The starting design is a nanobody aimed at a CARD domain-containing protein from Patella caerulea, and it has no settled way of sitting on that target. All structures and effects described here come from computation, with nothing measured at the bench.

Target sequence: MQKQSSERIPDEHMAILQPHHDYMLDKIDPEPIVHSMFSKEIFSLDDKEQVLKADNRRNKMVIFLKLLYRSGSNAYPVFYEALENSGYVEMIKLFDDQDKQNRTSEPTFDLK

Starting nanobody: EVQLVESGGGLVQAGGSLRLSCVASGIHFDGYVPAWYRQPPGNERDWVATIFVGGEYYADSVKGRFTVSRDNAKNTLYLQMNSLEPEDTATYYCWDLFNDIWGQGTLVTVSS

Computed backbone of the complex, before any changes:
């Protein structure tokens, strides 16, 4: 049986996602997003079915995030694009701001 | 049955240090991504630190002051907190995202 692979979501993407875990649970409808994750081969058919089978939106998102965090290096970019295409503008801004904050450990990137 | 138990919280003066522990029973941290979160009084829960196989990530507000570590043989996650500030006052939780299990929390109060 395939267990969690060493290709789980990269640390830098997880560091963008985890600060907003509760926001995502509260705000995102995973149904349109999970279809994108399946069509782009991030989620298996079994993964998609697990998400859709849950009894309400929040529980679907609980399952969705568990699967997302165990996915490989393309998971975050595909998720980001799916959110963008679904009109989740506030979520995208939160991710962009978090990414910028995480990169402040490199203080020389913008001198203007 | 499946349980996370935090300990090590308490009252400490600003500038002081505390070491928090999170002991898991009924599950193994091996293969999971354990994390520390905190909830300041009257505020939303915030991510603090996560320890990955490849390294550690910290919220900007705690970088350089807090260190996360783990001892897989003891099934224990640690948070070393140095240079504590009043804004670090919160209930600290350890979280296992794969099983969606939170501990009961340990209260840290930092006084001036």
């Amino acid at each position: 049986m395939q267990k969690q692979s060493s290709e789980r979501i990269p640390d830098e993407h997880m560091a963008i996602l985890q600060p907003h875990h509760d926001y995502m649970l509260d705000k995102i409808d995973p149904e349109p997003i999970v279809h994108s994750m399946f069509s782009k081969e991030i989620f298996s058919l079994d993964d998609k079915e697990q998400v859709l089978k849950a009894d309400n939106r929040r529980n679907k998102m609980v399952i969705f995030l568990k699967l997302l965090y165990r996915s490989g290096s393309n998971a975050y970019p595909v998720f980001y694009e799916a959110l963008e295409n679904s009109g989740y503008v506030e979520m995208i801004k939160l991710f962009d701001d978090q990414d910028k904050q995480n990169r402040t450990s490199e203080p020389t990137f913008d001198l203007k | 049955e499946v349980q996370l138990v935090e300990s090590g919280g308490g009252l400490v003066q600003a500038g002081g240090s505390l070491r928090l522990s999170c002991v898991a029973s009924g599950i193994h941290f091996d293969g999971y991504v354990p994390a520390w979160y905190r909830q300041p009084p009257g505020n939303e829960r915030d991510w603090v630190a996560t320890i990955f196989v490849g390294g550690e990530y910290y919220a900007d507000s705690v970088k350089g002051r807090f260190t996360v570590s783990r001892d897989n043989a003891k099934n224990t996650l640690y948070l070393q907190m140095n240079s504590l500030e009043p804004e670090d006052t919160a209930t600290y939780y350890c979280w296992d995202l794969f099983n969606d299990i939170w501990g009961q929390g340990t209260l840290v109060t930092v006084s001036s």

Residues are numbered straight along each chain, without an antibody numbering scheme. Every mutation is in the nanobody, mostly within its binding loops, CDR1, CDR2 and CDR3. Each mutant is built on the current lead, initially the starting design, and compared with it.

The first mutant combines F52D in CDR2 with L97F in CDR3 and is expected to be a weaker binder. One loop trades an aromatic ring for a small acid while the other gains a ring. Neither lead nor mutant docks reliably, so no particular contact can be blamed, and both mutations are dropped.

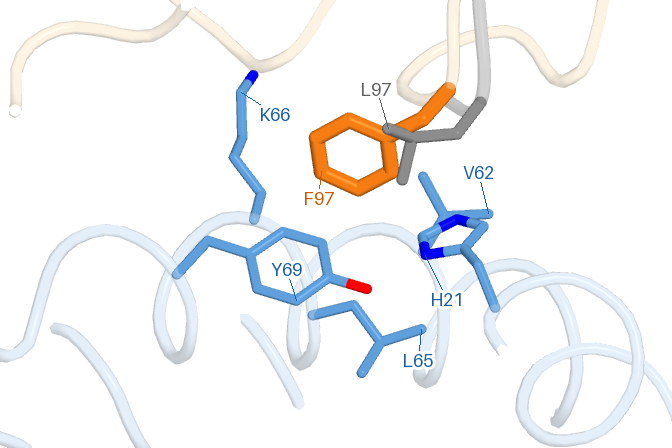
L97F near target residues H21, K66 and Y69, with the old binder overlaid on the new pose; the old side chain is gray, the new one orange and the target's residues blue. The close-ups each come from a single predicted structure, whose polar contacts are dashed; the description keeps to bonds found in a majority of the models.

With F52R and Y57H, both in CDR2, the prediction is for a weaker binder. A flexible, positive arginine replaces phenylalanine, and tyrosine gives way to a smaller polar ring. Losing aromatic surface may hurt, but the placement is too uncertain to tell. The lead is unchanged.

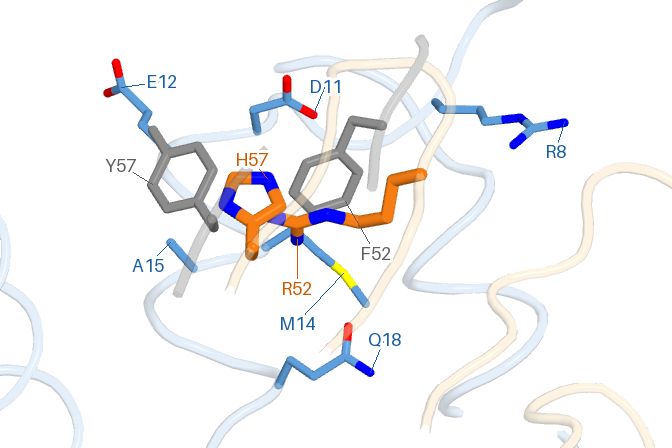
F52R and Y57H with target residues R8, D11, M14 and A15.

G31R, T50Y and L97F together are expected to make a weaker binder. Each CDR receives a larger side chain, with a positive charge in CDR1 and rings in the other two. The extra bulk yields no definite interface and is not kept.

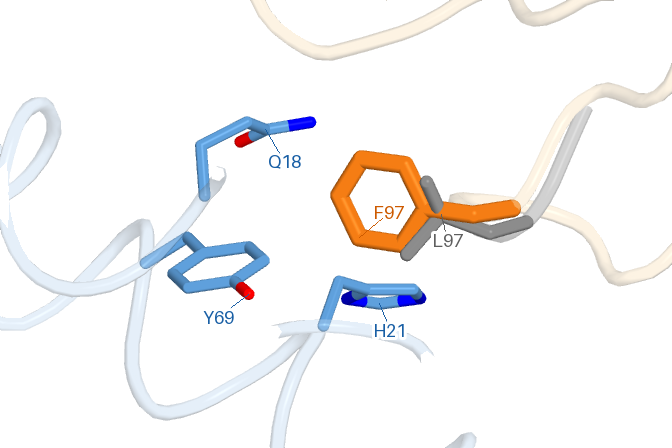
L97F beside target residues Q18, H21 and Y69, with the old binder superimposed on the new pose.

Pairing G31D in CDR1 with G54E in CDR2 gives what is expected to be a comparable binder. Two flexible glycines become acids, apparently at little net cost or benefit. The pose is still unresolved, and the lead keeps its glycines.

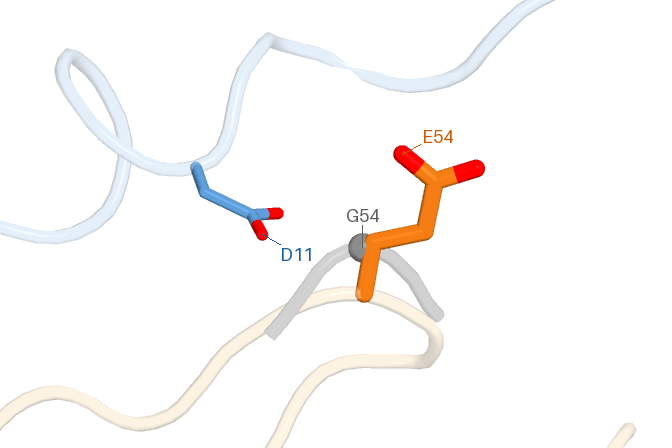
G54E and target residue D11.

The mutant with Y32S and L97H is predicted to bind about as well as the lead. CDR1 loses a large ring, and a greasy CDR3 side chain turns polar. Neither residue may matter much in this undocked state, or the effects may cancel. Neither mutation is retained.

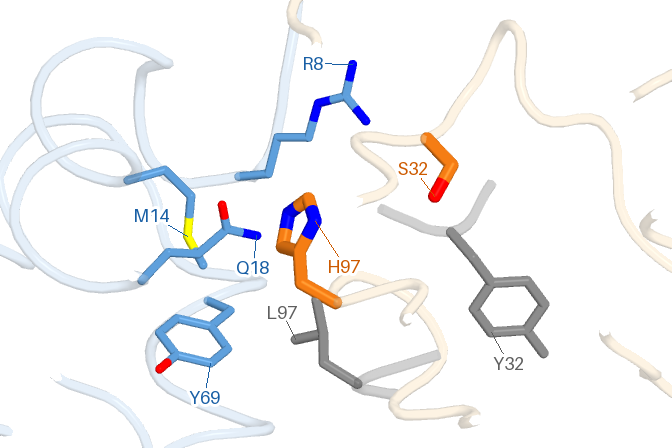
L97H and Y32S with target residues R8, M14, Q18 and Y69.

A weaker binder is expected from G31F, Y57F and F98I. These add a ring to CDR1, strip a hydroxyl from CDR2 and replace a CDR3 ring with a branched side chain. With no trustworthy contacts, their effects cannot be separated, and the set is discarded.

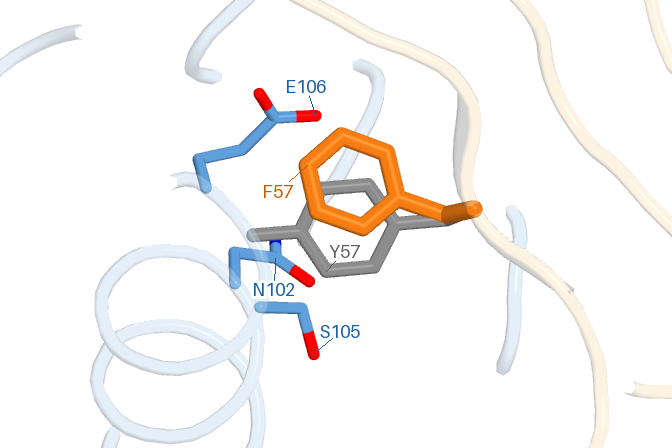
Y57F near target residues N102, S105 and E106, with the old binder overlaid on the new pose.

V53W and G54Y, neighbors in CDR2, are expected to give a weaker binder. Tryptophan and tyrosine are common at antibody interfaces, but large rings need a matching surface to lie against. No such fit emerges, and the lead stands.

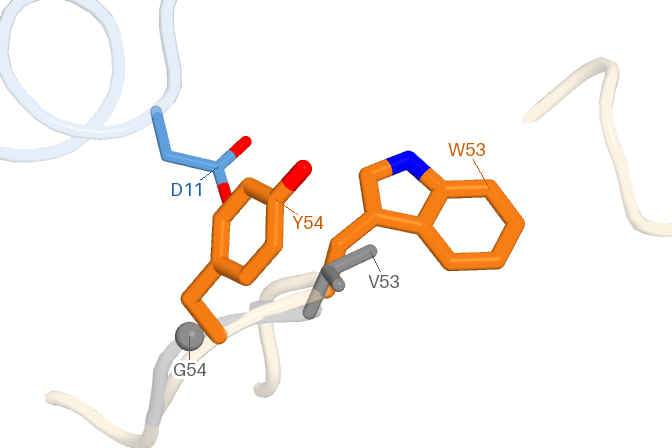
G54Y and V53W with target residue D11, the old binder superimposed on the new pose.

For A35T, F52K and L97Q, the expectation is a weaker binder. Each CDR swaps a nonpolar residue for a polar or charged one. Such groups are costly to bury without a partner, though the uncertain docking leaves that explanation untested. All three are set aside.

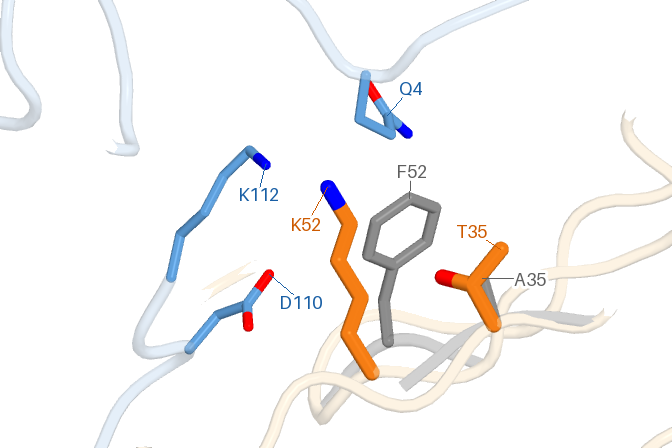
F52K and A35T with target residues Q4, D110 and K112, the old binder overlaid on the new pose.

Y32N, Y57R and D100E add up to a predicted weaker binder. Tyrosines in CDR1 and CDR2 become an amide and a positive side chain, and a CDR3 acid grows by one carbon. No dependable contacts explain the decline, and the lead stays.

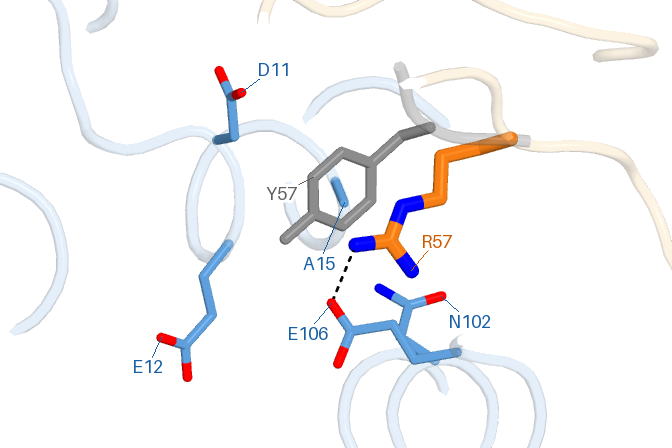
Y57R with target residues D11, E12, A15 and E106.

The combination of F52Y, L97D and F98L is expected to be a weaker binder. Position 52 gains only a hydroxyl, whereas CDR3 takes on a charge and loses a ring. The result therefore says little about the mild CDR2 change alone. The mutant has no firm pose and goes no further.

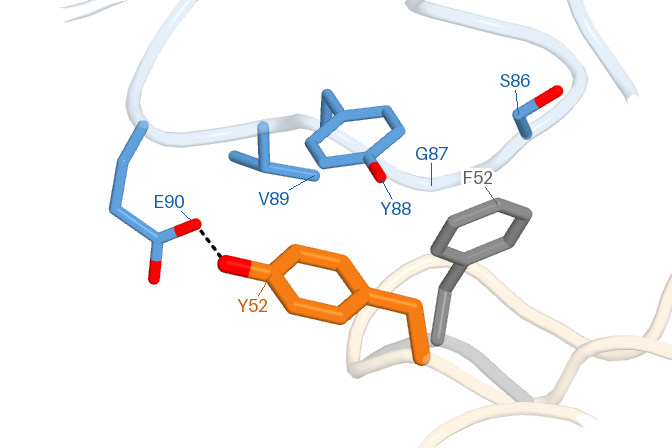
F52Y near target residues S86, Y88 and E90, with the old binder superimposed on the new pose.

Within CDR2, T50I, F52L and G55Q are expected to produce a weaker binder. Threonine loses its hydrogen-bonding hydroxyl, the ring becomes aliphatic, and glycine acquires a long polar side chain. Docking remains ambiguous, so the cause is unknown and the original loop is retained.

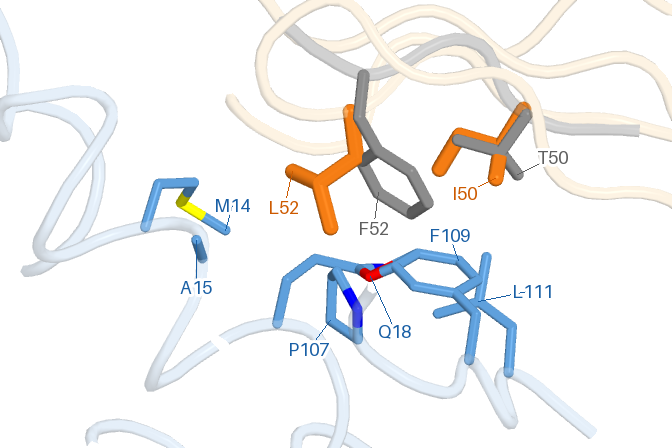
F52L and T50I with target residues M14, A15, Q18 and F109, the old binder overlaid on the new pose.

V33I, G54P and L97F also point to a weaker binder in the prediction. Hydrophobic residues grow in CDR1 and CDR3, while proline restricts the CDR2 backbone where glycine allowed freedom. That could distort the loop, but there is no reliable complex to confirm it. None is adopted.

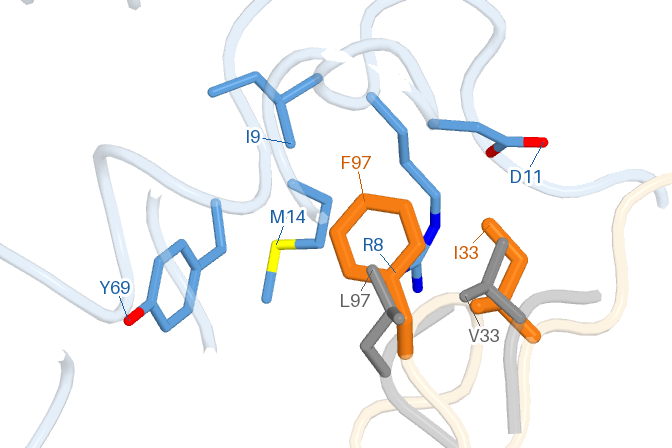
L97F and V33I with target residues R8, M14 and Y69, the old binder superimposed on the new pose.

Carrying G31Q, Y57K and W95H, the next mutant is expected to be a weaker binder. CDR1 gains an amide, CDR2 exchanges a ring for a positive charge, and CDR3's tryptophan shrinks to histidine. Much aromatic surface goes without any clear contact appearing, and the lead holds.

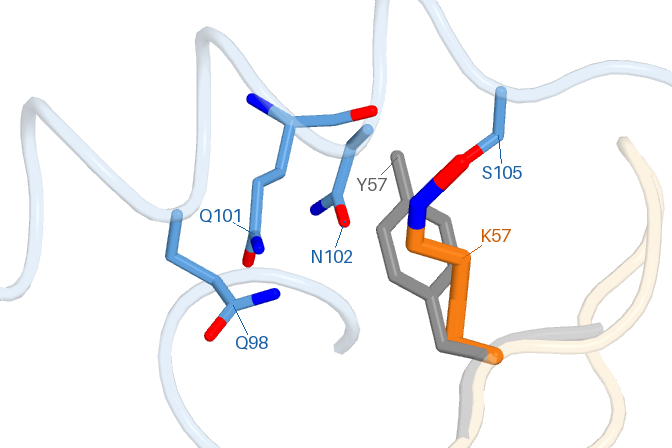
Y57K near target residues Q98, Q101 and S105, with the old binder overlaid on the new pose.

V53F, Y57G and D100L leave the nanobody a weaker binder by prediction. CDR2 gains a ring at one position and loses its whole side chain at another, while a CDR3 acid turns hydrophobic. The orientation is still in doubt, and these mutations are abandoned.

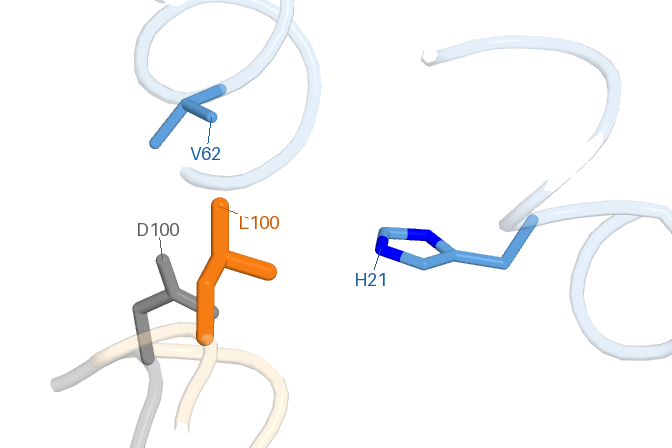
D100L with target residues H21 and V62.

Changing CDR2 with F52K, G54D and Y57V is expected to yield a weaker binder. Two rings disappear and opposite charges enter the loop. Contacts offer no explanation, although every mutant so far that replaces F52 has fared worse, always alongside other changes. The lead remains.

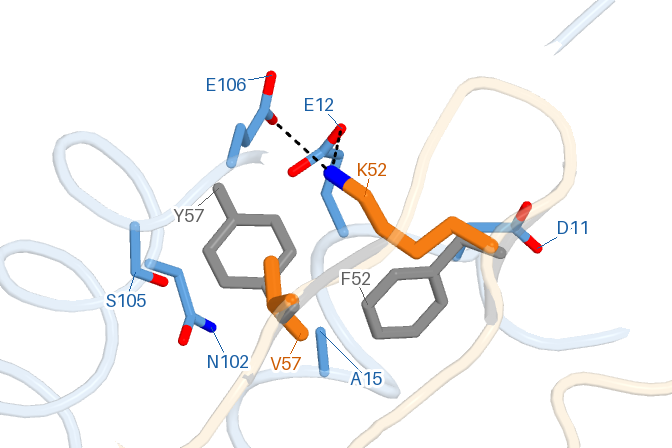
F52K and Y57V with target residues D11, E12, A15 and E106, the old binder superimposed on the new pose.

Y32H, G55E and L97F make for an expected weaker binder. CDR1 gets a smaller ring, CDR2 an acid and CDR3 a new ring, without a convincing pose. L97F has now appeared in several weaker combinations, which is suggestive but does not isolate it. This set is dropped too.

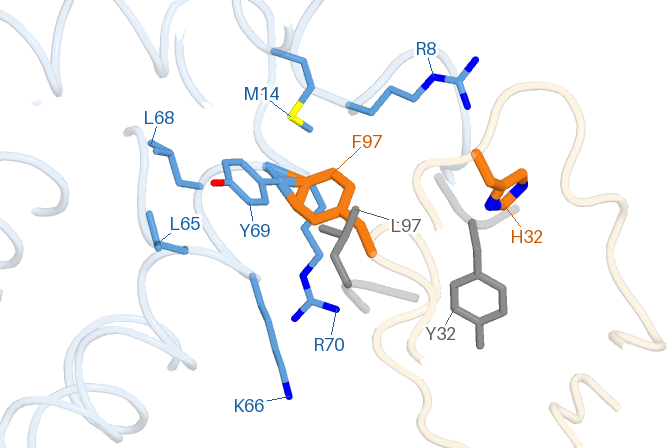
L97F and Y32H with target residues R8, M14, K66 and Y69.

With V53E, G55S and Y57F, all in CDR2, the mutant is expected to be a much stronger binder. Where the original residues had no definable partners, the loop now settles against the start of the target's chain. E53 lies along the target's R8, forming a salt bridge and a backbone hydrogen bond with it. S55 hydrogen bonds to the target's R8 and D11, and F57 rests against its D11, M14 and A15.

The chemistry looks complementary: an acid meets an arginine, a small hydroxyl links to neighboring opposite charges, and a ring covers a largely nonpolar stretch of helix. The large rings tried earlier at position 53 could not supply that charge pairing. Still, the credit belongs to the group, and Y57F did not rescue the earlier mutant containing it. All three mutations are carried forward in the new lead.

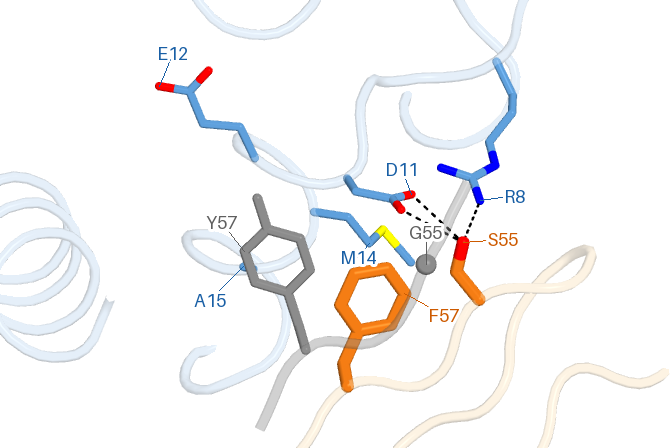
Y57F and G55S with target residues R8, D11, E12, M14 and A15.

Adding V33L in CDR1 and F98D in CDR3 is expected to give a stronger binder. V33 had no consistent contact, whereas the longer leucine reaches the target's Y69. F98 lay against the target's K66, Y69 and R70. The aspartate replacing it gives up Y69 but stays against K66 and forms a salt bridge with R70. The nanobody's F52 also picks up contact with R70.

A plausible reading is that the work is now better divided, with leucine covering the tyrosine and an acid facing the basic residues. Neither mutation is tested alone, so their shares are unknown. Both join the current lead.

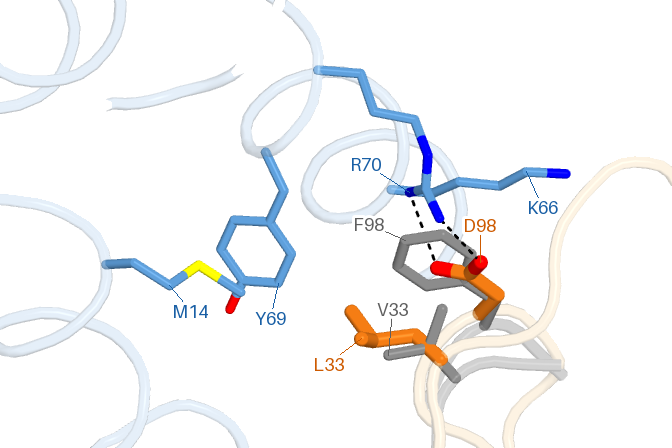
F98D and V33L with target residues M14, K66, Y69 and R70.

G31S, S55R and D98N, one in each CDR, are expected to make a far weaker binder. G31 only grazed the target's K66, and serine holds no lasting contact. At position 55, the serine's hydrogen bonds to the target's R8 and D11 are replaced by an arginine that forms a salt bridge with D11 and hydrogen bonds to the backbone of I9. However, it also presses against R8, putting two positive charges close together. Neutral N98 hydrogen bonds to the target's K66 but loses the salt bridge with R70.

The disruption spreads: the nanobody's F52 and E53 no longer nestle against R8, and its framework residue Y37 loses the target's D22. Repulsion and crowding at R8, together with the lost charge pair at R70, probably outweigh the new bonds, though the three effects cannot be separated. The current lead is kept.

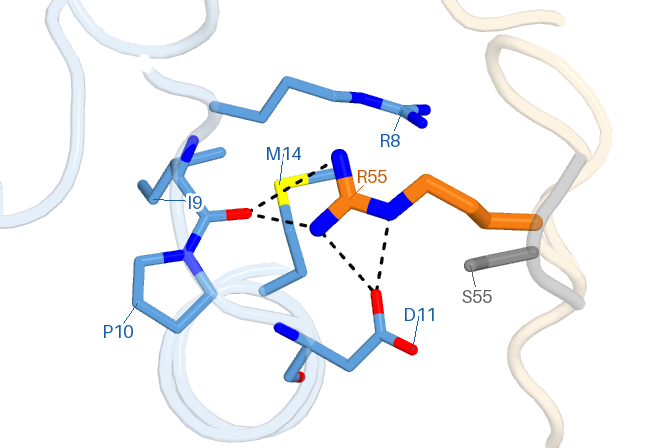
S55R with target residues R8, I9, P10, D11 and M14.

The best design overall carries V33L, V53E, G55S, Y57F and F98D. It is expected to be a much stronger binder than the starting nanobody, and its modelled interface is well defined.

Final nanobody: EVQLVESGGGLVQAGGSLRLSCVASGIHFDGYLPAWYRQPPGNERDWVATIFEGSEFYADSVKGRFTVSRDNAKNTLYLQMNSLEPEDTATYYCWDLDNDIWGQGTLVTVSS

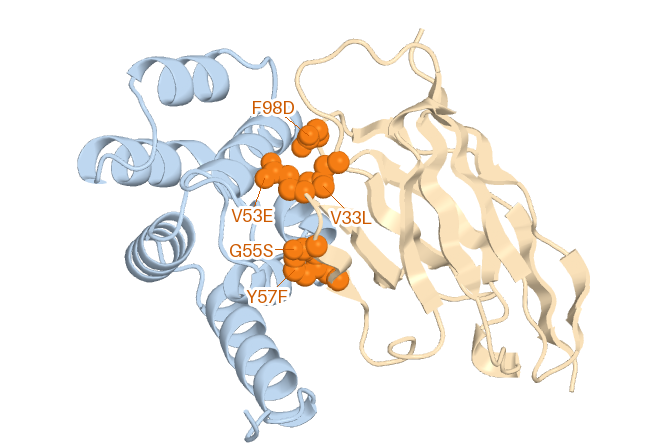
The whole final complex, with the target in pale blue, the binder in pale orange and the side chains that differ from the start as orange spheres.

On this mostly helical face of the target, the predictions favor acids placed opposite its arginines. The nanobody's E53 pairs with R8, D98 pairs with R70, and the original D100 pairs with R58 while touching V62. Between the target's R8 and D11, they favor a small hydrogen-bonding residue such as S55.

The surrounding surface appears to suit aromatic and hydrophobic side chains. The nanobody's F52 contacts R8, M14, Y69 and R70, F57 covers D11, M14 and A15, and L33 meets Y69. In CDR3, W95 lies against the target's H21, D22 and L25, with L97 also on H21. CDR2's T50 hydrogen bonds to the target's Q18. The framework contributes too, with Y37 on the target's D22, W47 on Q18 and P19, and D60 hydrogen bonding to Q101. These framework contacts are seen in the model but were never probed by mutation.

The predictions argue against placing a long positive side chain beside the target's R8, or neutralizing the acid facing R70. More tentatively, since the evidence comes from combined mutations in poorly docked designs, they discourage replacing the nanobody's F52 or W95, enlarging L97 to phenylalanine, or adding bulky rings at positions 53 and 54. What they favor is a binder that keeps its central hydrophobic contacts and meets the target's arginines with negative charge.